Student: What surface of the target, a PIN domain-containing protein from the DPANN group, does this nanobody cover?

Target sequence: MDLVIDANILFAALIKKGKTEELLFKDNLHIFAPEFIFEEFEKYSSLILEKTERSKEEFEKLIEILRKRIKIISSEETEEYLIEAIKICPDKKDTDYFALALKMNCAIWSNDNTIKAKQNRIDIYSTEDLMKLI

Starting nanobody: QVQLVESGGGVVQAGGSLRLSCAASGSILFIIVAAWYRQAPGNVRRLVAAIRSSRGGRNYEDSVRGRFTISRDNAENTVSLQMNSLKPEDTAIYYCNVKALLRATLLSENSWGQGTQVTVSS

Modelled complex:
Amino acid sequence: MDLVIDANILFAALIKKGKTEELLFKDNLHIFAPEFIFEEFEKYSSLILEKTERSKEEFEKLIEILRKRIKIISSEETEEYLIEAIKICPDKKDTDYFALALKMNCAIWSNDNTIKAKQNRIDIYSTEDLMKLI
Amino acid sequence: QVQLVESGGGVVQAGGSLRLSCAASGSILFIIVAAWYRQAPGNVRRLVAAIRSSRGGRNYEDSVRGRFTISRDNAENTVSLQMNSLKPEDTAIYYCNVKALLRATLLSENSWGQGTQVTVSS
């Protein structure tokens, strides 16, 4: 199963252990992210560090695992999908994730109820949805 | 910490070419923005070229557009500036600037190189 991952899913895993981390390590999931995700990490990294319940060693180890687990797709590879993504995307900040999901012809892994409720072109799987499907 | 090592500066005749290189080292997760600045004698440091990784955008000072090309190698954490059709007014100290996310903390660090001299003679 191919999935485009939302940055907030990764933030949750970095803050504490839970079902998100268990899903990230499932061998039958192929996880993709746009390069834009690193701009979101830069924006929220201080908050993540403030909130994390993980030790420094655990946090660093998880970053290394996630770096190998998640495939980063360049903005050049999604460029031709940006116009369609803008039309269907409820929030402009999510455009890169929608462009990648269109390119990959796959769902987005997100707990955002707004993007699930306000469009139906791209399937949105919550963490709970994925736990039921796998 | 991110450390930057610059190379490729020197003396060249007008109309010639140089390629500047900047190797970033440290526990780097991702280079968000990379840039080259230059400072001519008696002037302030000014942006020459920048590259953003998230949208792949390249931006150039008007005086170098079409002559200079910035590029990035994500696998090697290097940034390069190909400088063609060099003019005496391109004579300056060239500085590499990198904004990178660190692996350990996900915090960004803005780093500068020591600078490399480029001299274009008539």
């Amino acid at each position: 199963m191919d999935l485009v991952i939302d940055a907030n899913i990764l933030f949750a895993a970095l803050i504490k252990k839970g079902k998100t981390e268990e899903l990230l390590f499932k061998d039958n999931l192929h996880i993709f992210a746009p390069e834009f995700i690193f701009e979101e990490f830069e924006k929220y990294s201080s908050l993540i560090l403030e909130k994390t319940e993980r030790s420094k060693e655990e946090f660093e180890k998880l970053i290394e695992i996630l770096r190998k687990r998640i495939k980063i797709i360049s903005s050049e590879e999604t460029e031709e999908y940006l116009i369609e993504a803008i039309k269907i995307c409820p929030d402009k900040k999510d455009t890169d994730y929608f462009a990648l999901a269109l390119k990959m012809n796959c769902a987005i892994w997100s707990n955002d109820n707004t993007i699930k409720a306000k469009q139906n072109r791209i399937d949105i799987y919550s963490t709970e949805d994925l736990m039921k499907l796998i | 910490q991110v450390q930057l090592v610059e190379s490729g500066g020197g003396v060249v005749q007008a109309g010639g070419s140089l390629r500047l290189s900047c190797a970033a080292s440290g526990s780097i997760l991702f280079i968000i923005v990379a840039a080259w600045y230059r400072q001519a004698p008696g002037n302030v440091r000014r942006l020459v070229a920048a590259i953003r990784s998230s949208r792949g955008g390249r931006n150039y000072e008007d005086s170098v557009r079409g002559r200079f090309t910035i590029s990035r190698d994500n696998a090697e954490n290097t940034v390069s500036l190909q400088m063609n059709s060099l003019k005496p007014e391109d004579t300056a100290i060239y500085y590499c600037n990198v904004k990178a996310l660190l692996r350990a903390t996900l915090l960004s660090e803005n780093s500068w190189g020591q600078g490399t001299q480029v001299t274009v003679s008539s």

Tutor: A mostly helical face, rich in acidic side chains, with hydrophobic ones among them. Both the structures and the binding outcomes come from computed models, not measurements. Numbering runs sequentially along each chain, without an antibody scheme. Each candidate is made from and compared with the best design so far, the template.

Student: Could changing the binder's phenylalanine 30 to leucine, in CDR1, cost it some grip?

Tutor: Yes, the predicted grip loosens greatly. Phe30 rests against the target's Glu35 and Phe38, so a flat ring may matter here. With leucine, no reliable pose emerges to inspect.

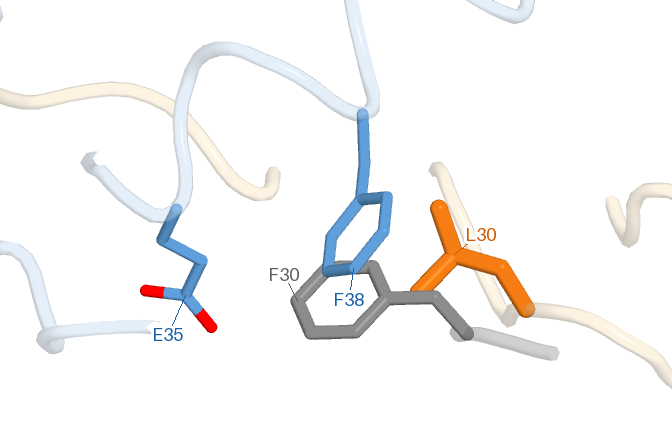
Phenylalanine 30 to leucine, with the old side chain gray, the new one orange and the target's Glu35 and Phe38 blue. In every panel, a dashed line is a polar contact in that particular model; the discussion ignores those that don't recur across predictions.

Student: Hypothetically, would phenylalanine 30 to histidine make binding worse or better?

Tutor: Better, the prediction says. His30 keeps both contacts and adds a hydrogen bond to the target's Glu35. A polar ring plausibly suits a spot bordered by an aromatic group and a carboxylate. This becomes the template.

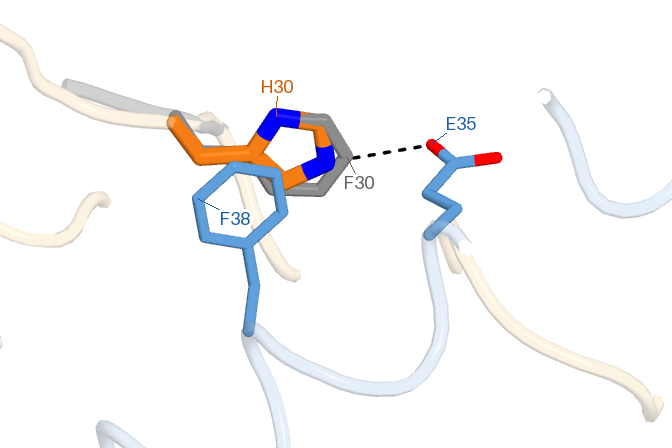
Phenylalanine 30 to histidine, beside the target's Glu35 and Phe38.

Student: Does leucine 106 to phenylalanine, in CDR3, reduce affinity?

Tutor: No, predicted affinity seems steady. Leu106 lies against the target's Phe41, Phe59 and Ile63, and the ring also reaches Leu14, Ser45, Ile48 and Leu49. But the binder's Leu101 loses its contacts, perhaps cancelling the gain. The template stands.

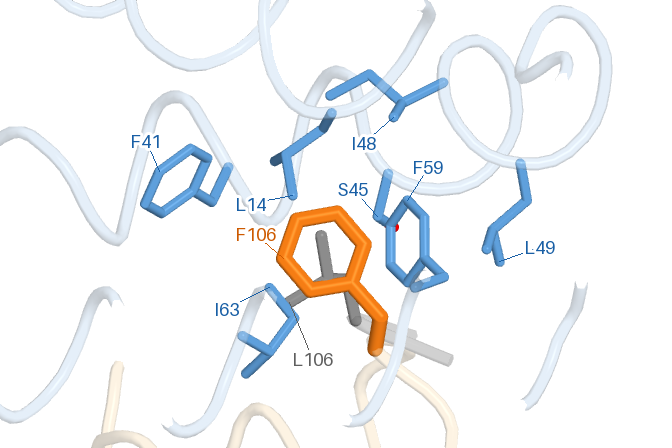
Leucine 106 to phenylalanine, among target residues including Phe41, Phe59 and Ile63.

Student: Should leucine 29 to valine, in CDR1, be avoided?

Tutor: Yes, predicted binding drops steeply. Leu29 touches the target's Phe38 and Arg67. Valine keeps Phe38 and meets Ile63, but holds Arg67 only through a backbone hydrogen bond. It may be too short, though the contacts hardly explain so large a drop.

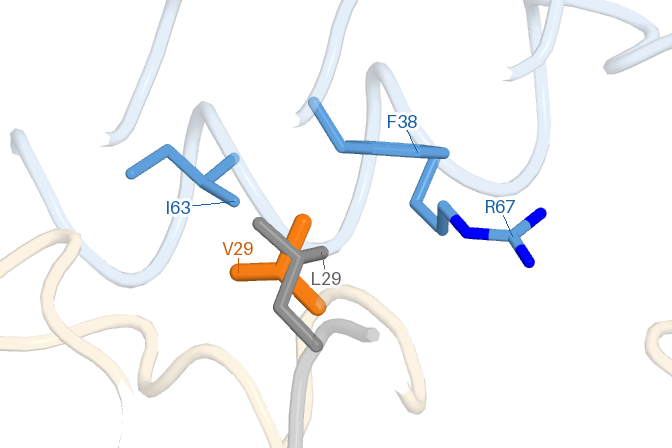
Leucine 29 to valine, near the target's Phe38, Ile63 and Arg67.

Student: Could serine 108 to glutamate, in CDR3, cost some grip?

Tutor: Yes, the modelled grip is far looser. Ser108 sits against the target's Glu42, and glutamate puts a second negative charge there, which probably repels it.

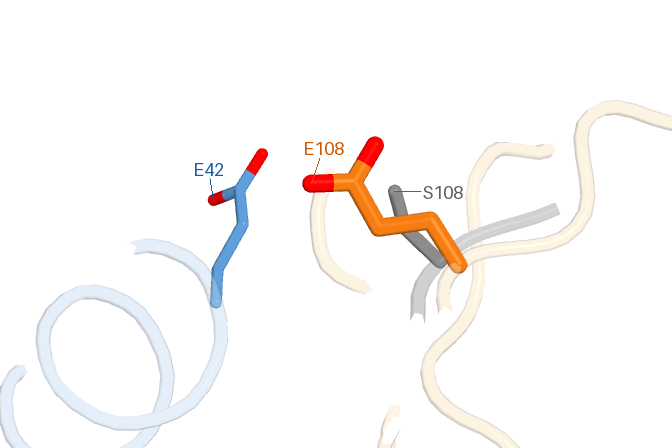
Serine 108 to glutamate, next to the target's Glu42.

Student: Would serine 108 to arginine make binding worse or better?

Tutor: Worse, in the prediction. Arg108 forms a salt bridge with the target's Glu42, but the binder's Lys99 loses its own bridge to that residue, and its Arg52 loses one to the target's Glu39. The long newcomer seems to displace existing interactions.

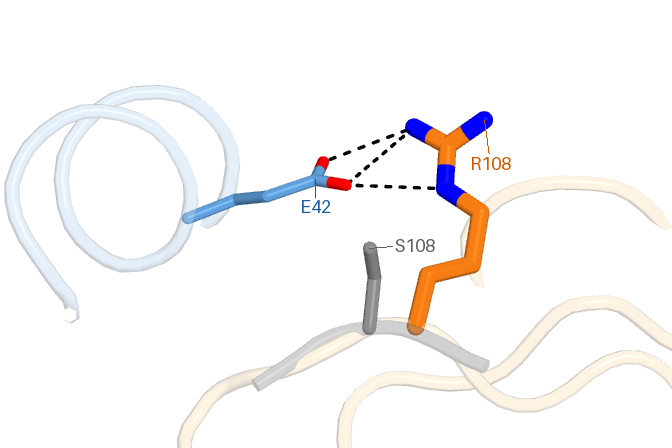
Serine 108 to arginine, next to the target's Glu42.

Student: Do serine 53 to glycine in CDR2, alanine 104 to aspartate in CDR3 and leucine 106 to phenylalanine together reduce affinity?

Tutor: No, predicted affinity seems to increase. Gly53 gives up contact with the target's Glu35 but keeps a backbone hydrogen bond to Ser75. Asp104 trades contact with the target's Glu60 for a backbone hydrogen bond to Lys56, while Phe106 picks up Leu49 and Glu60. No single change can take the credit, and Phe106 alone is neutral. All three enter the template.

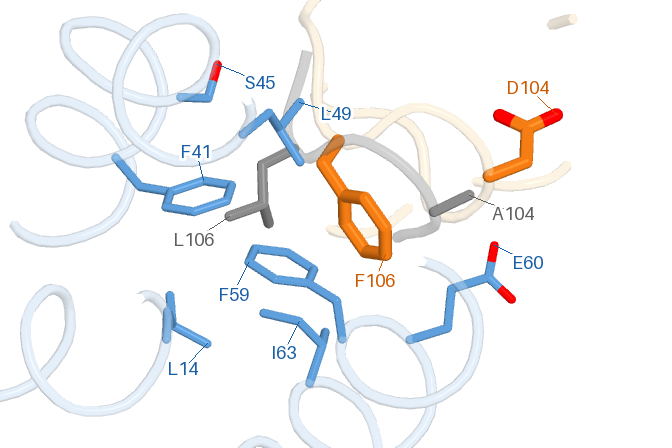
Leucine 106 to phenylalanine and alanine 104 to aspartate, with target residues including Phe41, Leu49, Phe59 and Glu60.

Student: Should changing histidine 30 back to phenylalanine be avoided?

Tutor: Yes, computed binding falls sharply. The ring still touches the target's Glu35 and Phe38, but cannot hydrogen-bond to Glu35. That supports the idea that histidine's polarity counts.

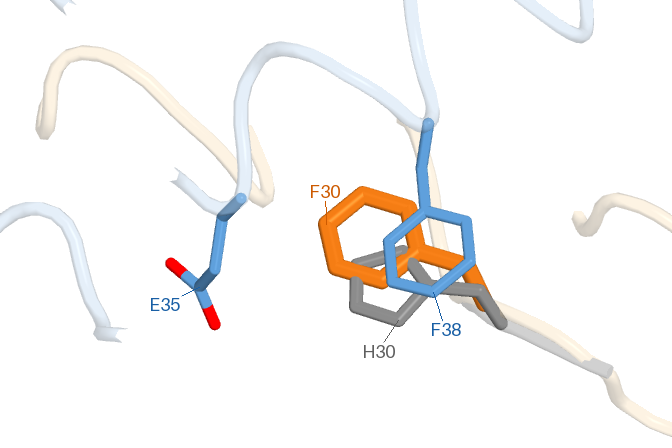
Histidine 30 to phenylalanine, beside the target's Glu35 and Phe38.

Student: Could glycine 53 to histidine cost some grip?

Tutor: Yes, the grip is expected to loosen. The backbone bond to the target's Ser75 survives, but the ring adds no contact, and the binder's Arg55 loses its hydrogen bond to the backbone of the target's Lys92. Bulk may shift the loop.

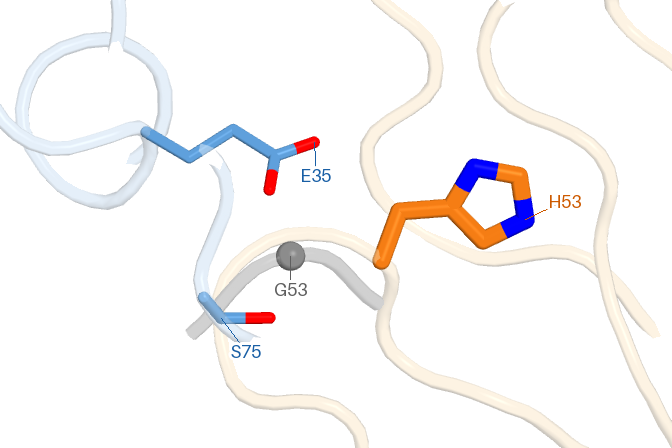
Glycine 53 to histidine, near the target's Glu35 and Ser75.

Student: Would glycine 53 to arginine be worse or better?

Tutor: Worse, according to the model. Arg53 gains a salt bridge to the target's Glu35, but the binder's His30 loses its hydrogen bond there, and its Arg55 again lets go of the target's Lys92. As at position 108, an added charge appears to compete with an established partner.

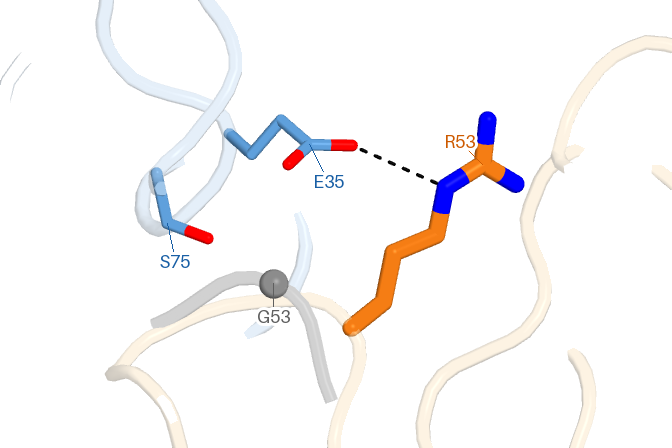
Glycine 53 to arginine, near the target's Glu35 and Ser75.

Student: Does glycine 53 to alanine reduce affinity?

Tutor: No, modelled affinity holds about level. Ala53 keeps the bond to the target's Ser75 and touches Glu35 without dislodging the binder's His30. There seems to be room for a small side chain. The template keeps glycine.

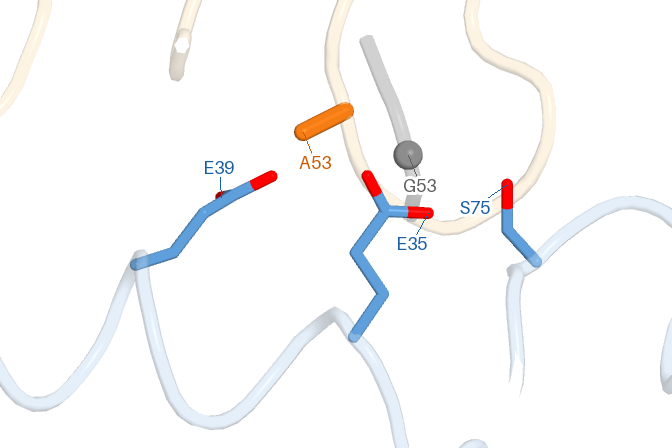
Glycine 53 to alanine, with the target's Glu35, Glu39 and Ser75.

Student: Should phenylalanine 106 to valine be avoided?

Tutor: Yes, predicted binding drops. Valine retains the target's Phe41, Leu49, Phe59 and Ile63 and the backbone bond to Ser45, but loses Glu60. Since leucine and phenylalanine fare alike, this hydrophobic patch probably needs something at least leucine's size.

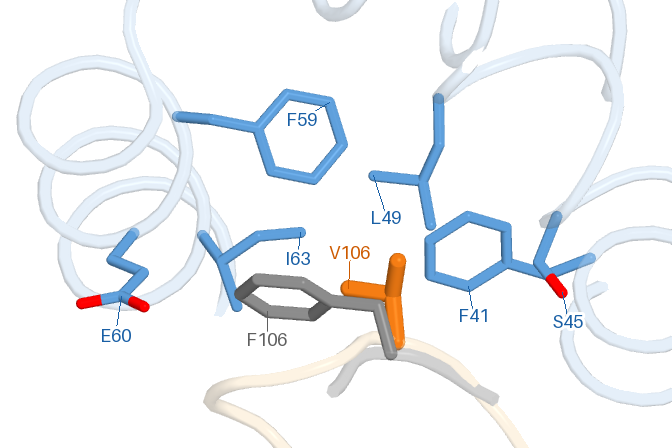
Phenylalanine 106 to valine, among target residues including Phe41, Phe59, Glu60 and Ile63.

Student: Could serine 108 to asparagine cost some grip?

Tutor: Yes, a great deal in the prediction. Both residues touch and hydrogen-bond to the target's Glu42, and the only loss is between the binder's Leu107 and the target's Ser46, so the contacts leave the drop largely unexplained. All three replacements are larger than serine, which suggests limited space.

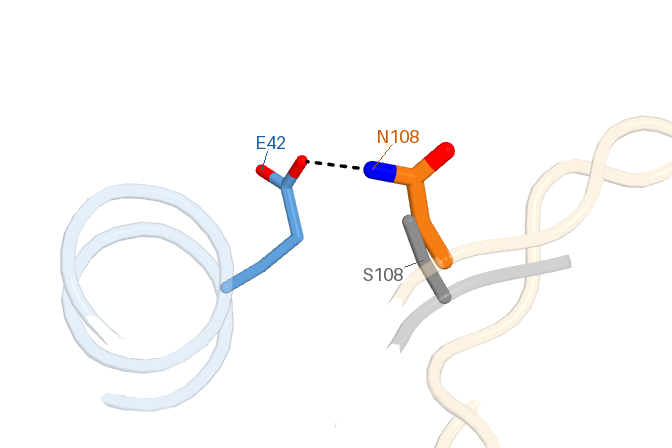
Serine 108 to asparagine, next to the target's Glu42.

Student: Hypothetically, would leucine 107 to phenylalanine, in CDR3, be worse or better?

Tutor: Worse, as computed. The ring keeps the target's Ser45 and Ser46 and adds Leu49, but the binder's Leu101 comes away from the target's Phe38. The extra bulk may unsettle neighboring packing.

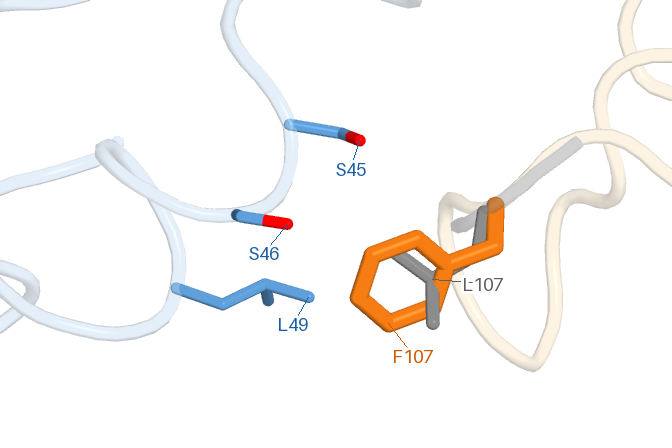
Leucine 107 to phenylalanine, with the target's Ser45, Ser46 and Leu49.

Student: Do isoleucine 31 to valine in CDR1, plus arginine 52 to phenylalanine and arginine 55 to lysine in CDR2, reduce affinity?

Tutor: Yes, affinity is predicted to decrease. Position 31 only grazes the target's Glu35 either way. Phe52 makes a backbone bond to the target's Ser75 but forfeits the salt bridge to Glu39. Lys55 has just a backbone bond to the target's Asp96, where arginine has a salt bridge and also engages Lys92 and Thr95. The lost bridges are plausible causes, but the changes cannot be separated.

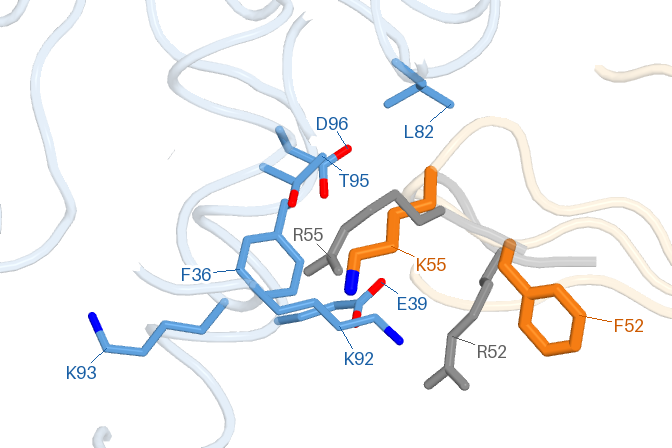
Arginine 55 to lysine and arginine 52 to phenylalanine, with target residues including Glu39, Lys92, Thr95 and Asp96.

Student: Should leucine 29 to tyrosine be avoided?

Tutor: No, it boosts predicted binding. In this template Leu29 touches the target's Ile63 and Arg67. Tyrosine also covers Phe38, hydrogen-bonds to the backbone of Ile63 and adds a backbone bond to Arg67. A long ring with a polar tip seems to span a site that valine underfills. This becomes the template.

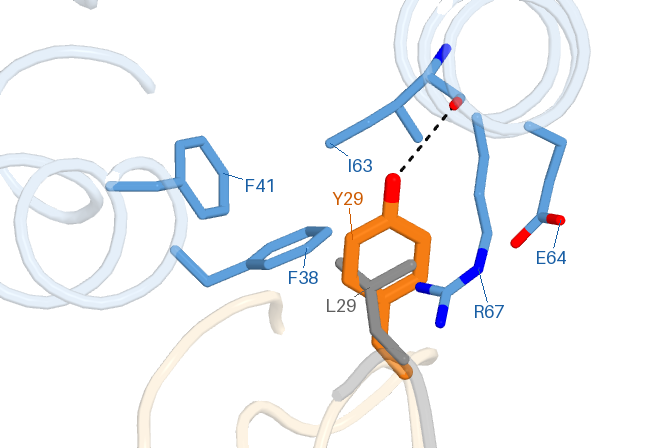
Leucine 29 to tyrosine, with target residues including Phe38, Ile63 and Arg67.

Student: Could tyrosine 29 to lysine, glycine 53 to tyrosine and serine 54 to leucine, in CDR1 and CDR2, together cost some grip?

Tutor: Yes, the predicted grip weakens drastically, and the pose is too uncertain to read. Lysine could bring positive charge near the target's Arg67, tyrosine could crowd position 53, and leucine lacks the hydroxyl that lets the binder's Ser54 hydrogen-bond to the target's Glu39. Any of these might contribute.

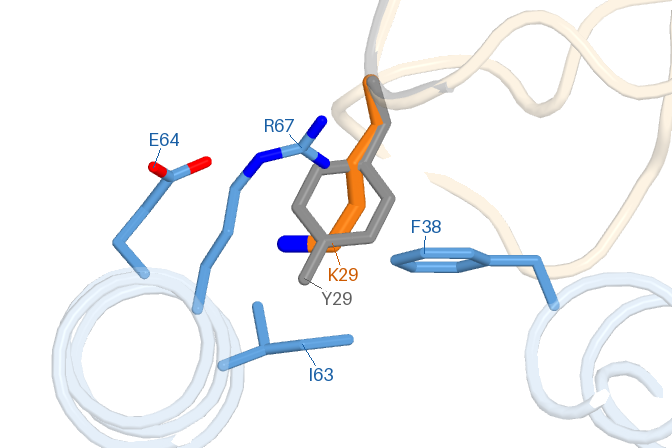
Tyrosine 29 to lysine, laid onto the template's pose near the target's Phe38, Ile63, Glu64 and Arg67.

Student: Which design comes out best overall?

Tutor: The template carrying Tyr29, His30, Gly53, Asp104 and Phe106. It is predicted to bind far better than the starting nanobody, with a confidently modelled interface.

Final sequence: QVQLVESGGGVVQAGGSLRLSCAASGSIYHIIVAAWYRQAPGNVRRLVAAIRGSRGGRNYEDSVRGRFTISRDNAENTVSLQMNSLKPEDTAIYYCNVKALLRDTFLSENSWGQGTQVTVSS

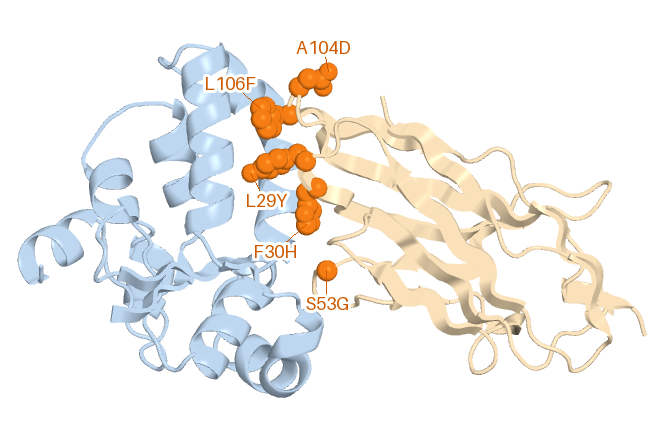
The whole final complex, target pale blue and binder pale orange, with side chains that differ from the start as orange spheres.

Student: So what does this target want from a binder?

Tutor: The predictions favor hydrophobic cover combined with well-placed polar partners. In CDR1, that means tyrosine at 29 across the target's Phe38, Ile63 and Arg67, and histidine at 30, whose ring meets Phe38 while hydrogen-bonding to Glu35. In CDR3, they favor leucine or phenylalanine at 106 against the target's Phe41, Phe59 and Ile63, leucine at 107, and serine at 108 beside Glu42. Position 53 does best small, with its backbone bonded to the target's Ser75.

Around these, the binder's Arg52, Arg55, Arg58, Arg72, Lys99 and Arg103 pair with the target's Glu39, Asp96, Glu76, Glu35, Glu42 and Glu64, respectively, though none is tested alone. The predictions argue against valine at 29 or 106, a purely nonpolar side chain at 30, bulk at 53, 107 or 108, and negative charge beside the target's Glu42. Even on this acidic face, they disfavor extra arginines that take a carboxylate from an existing partner.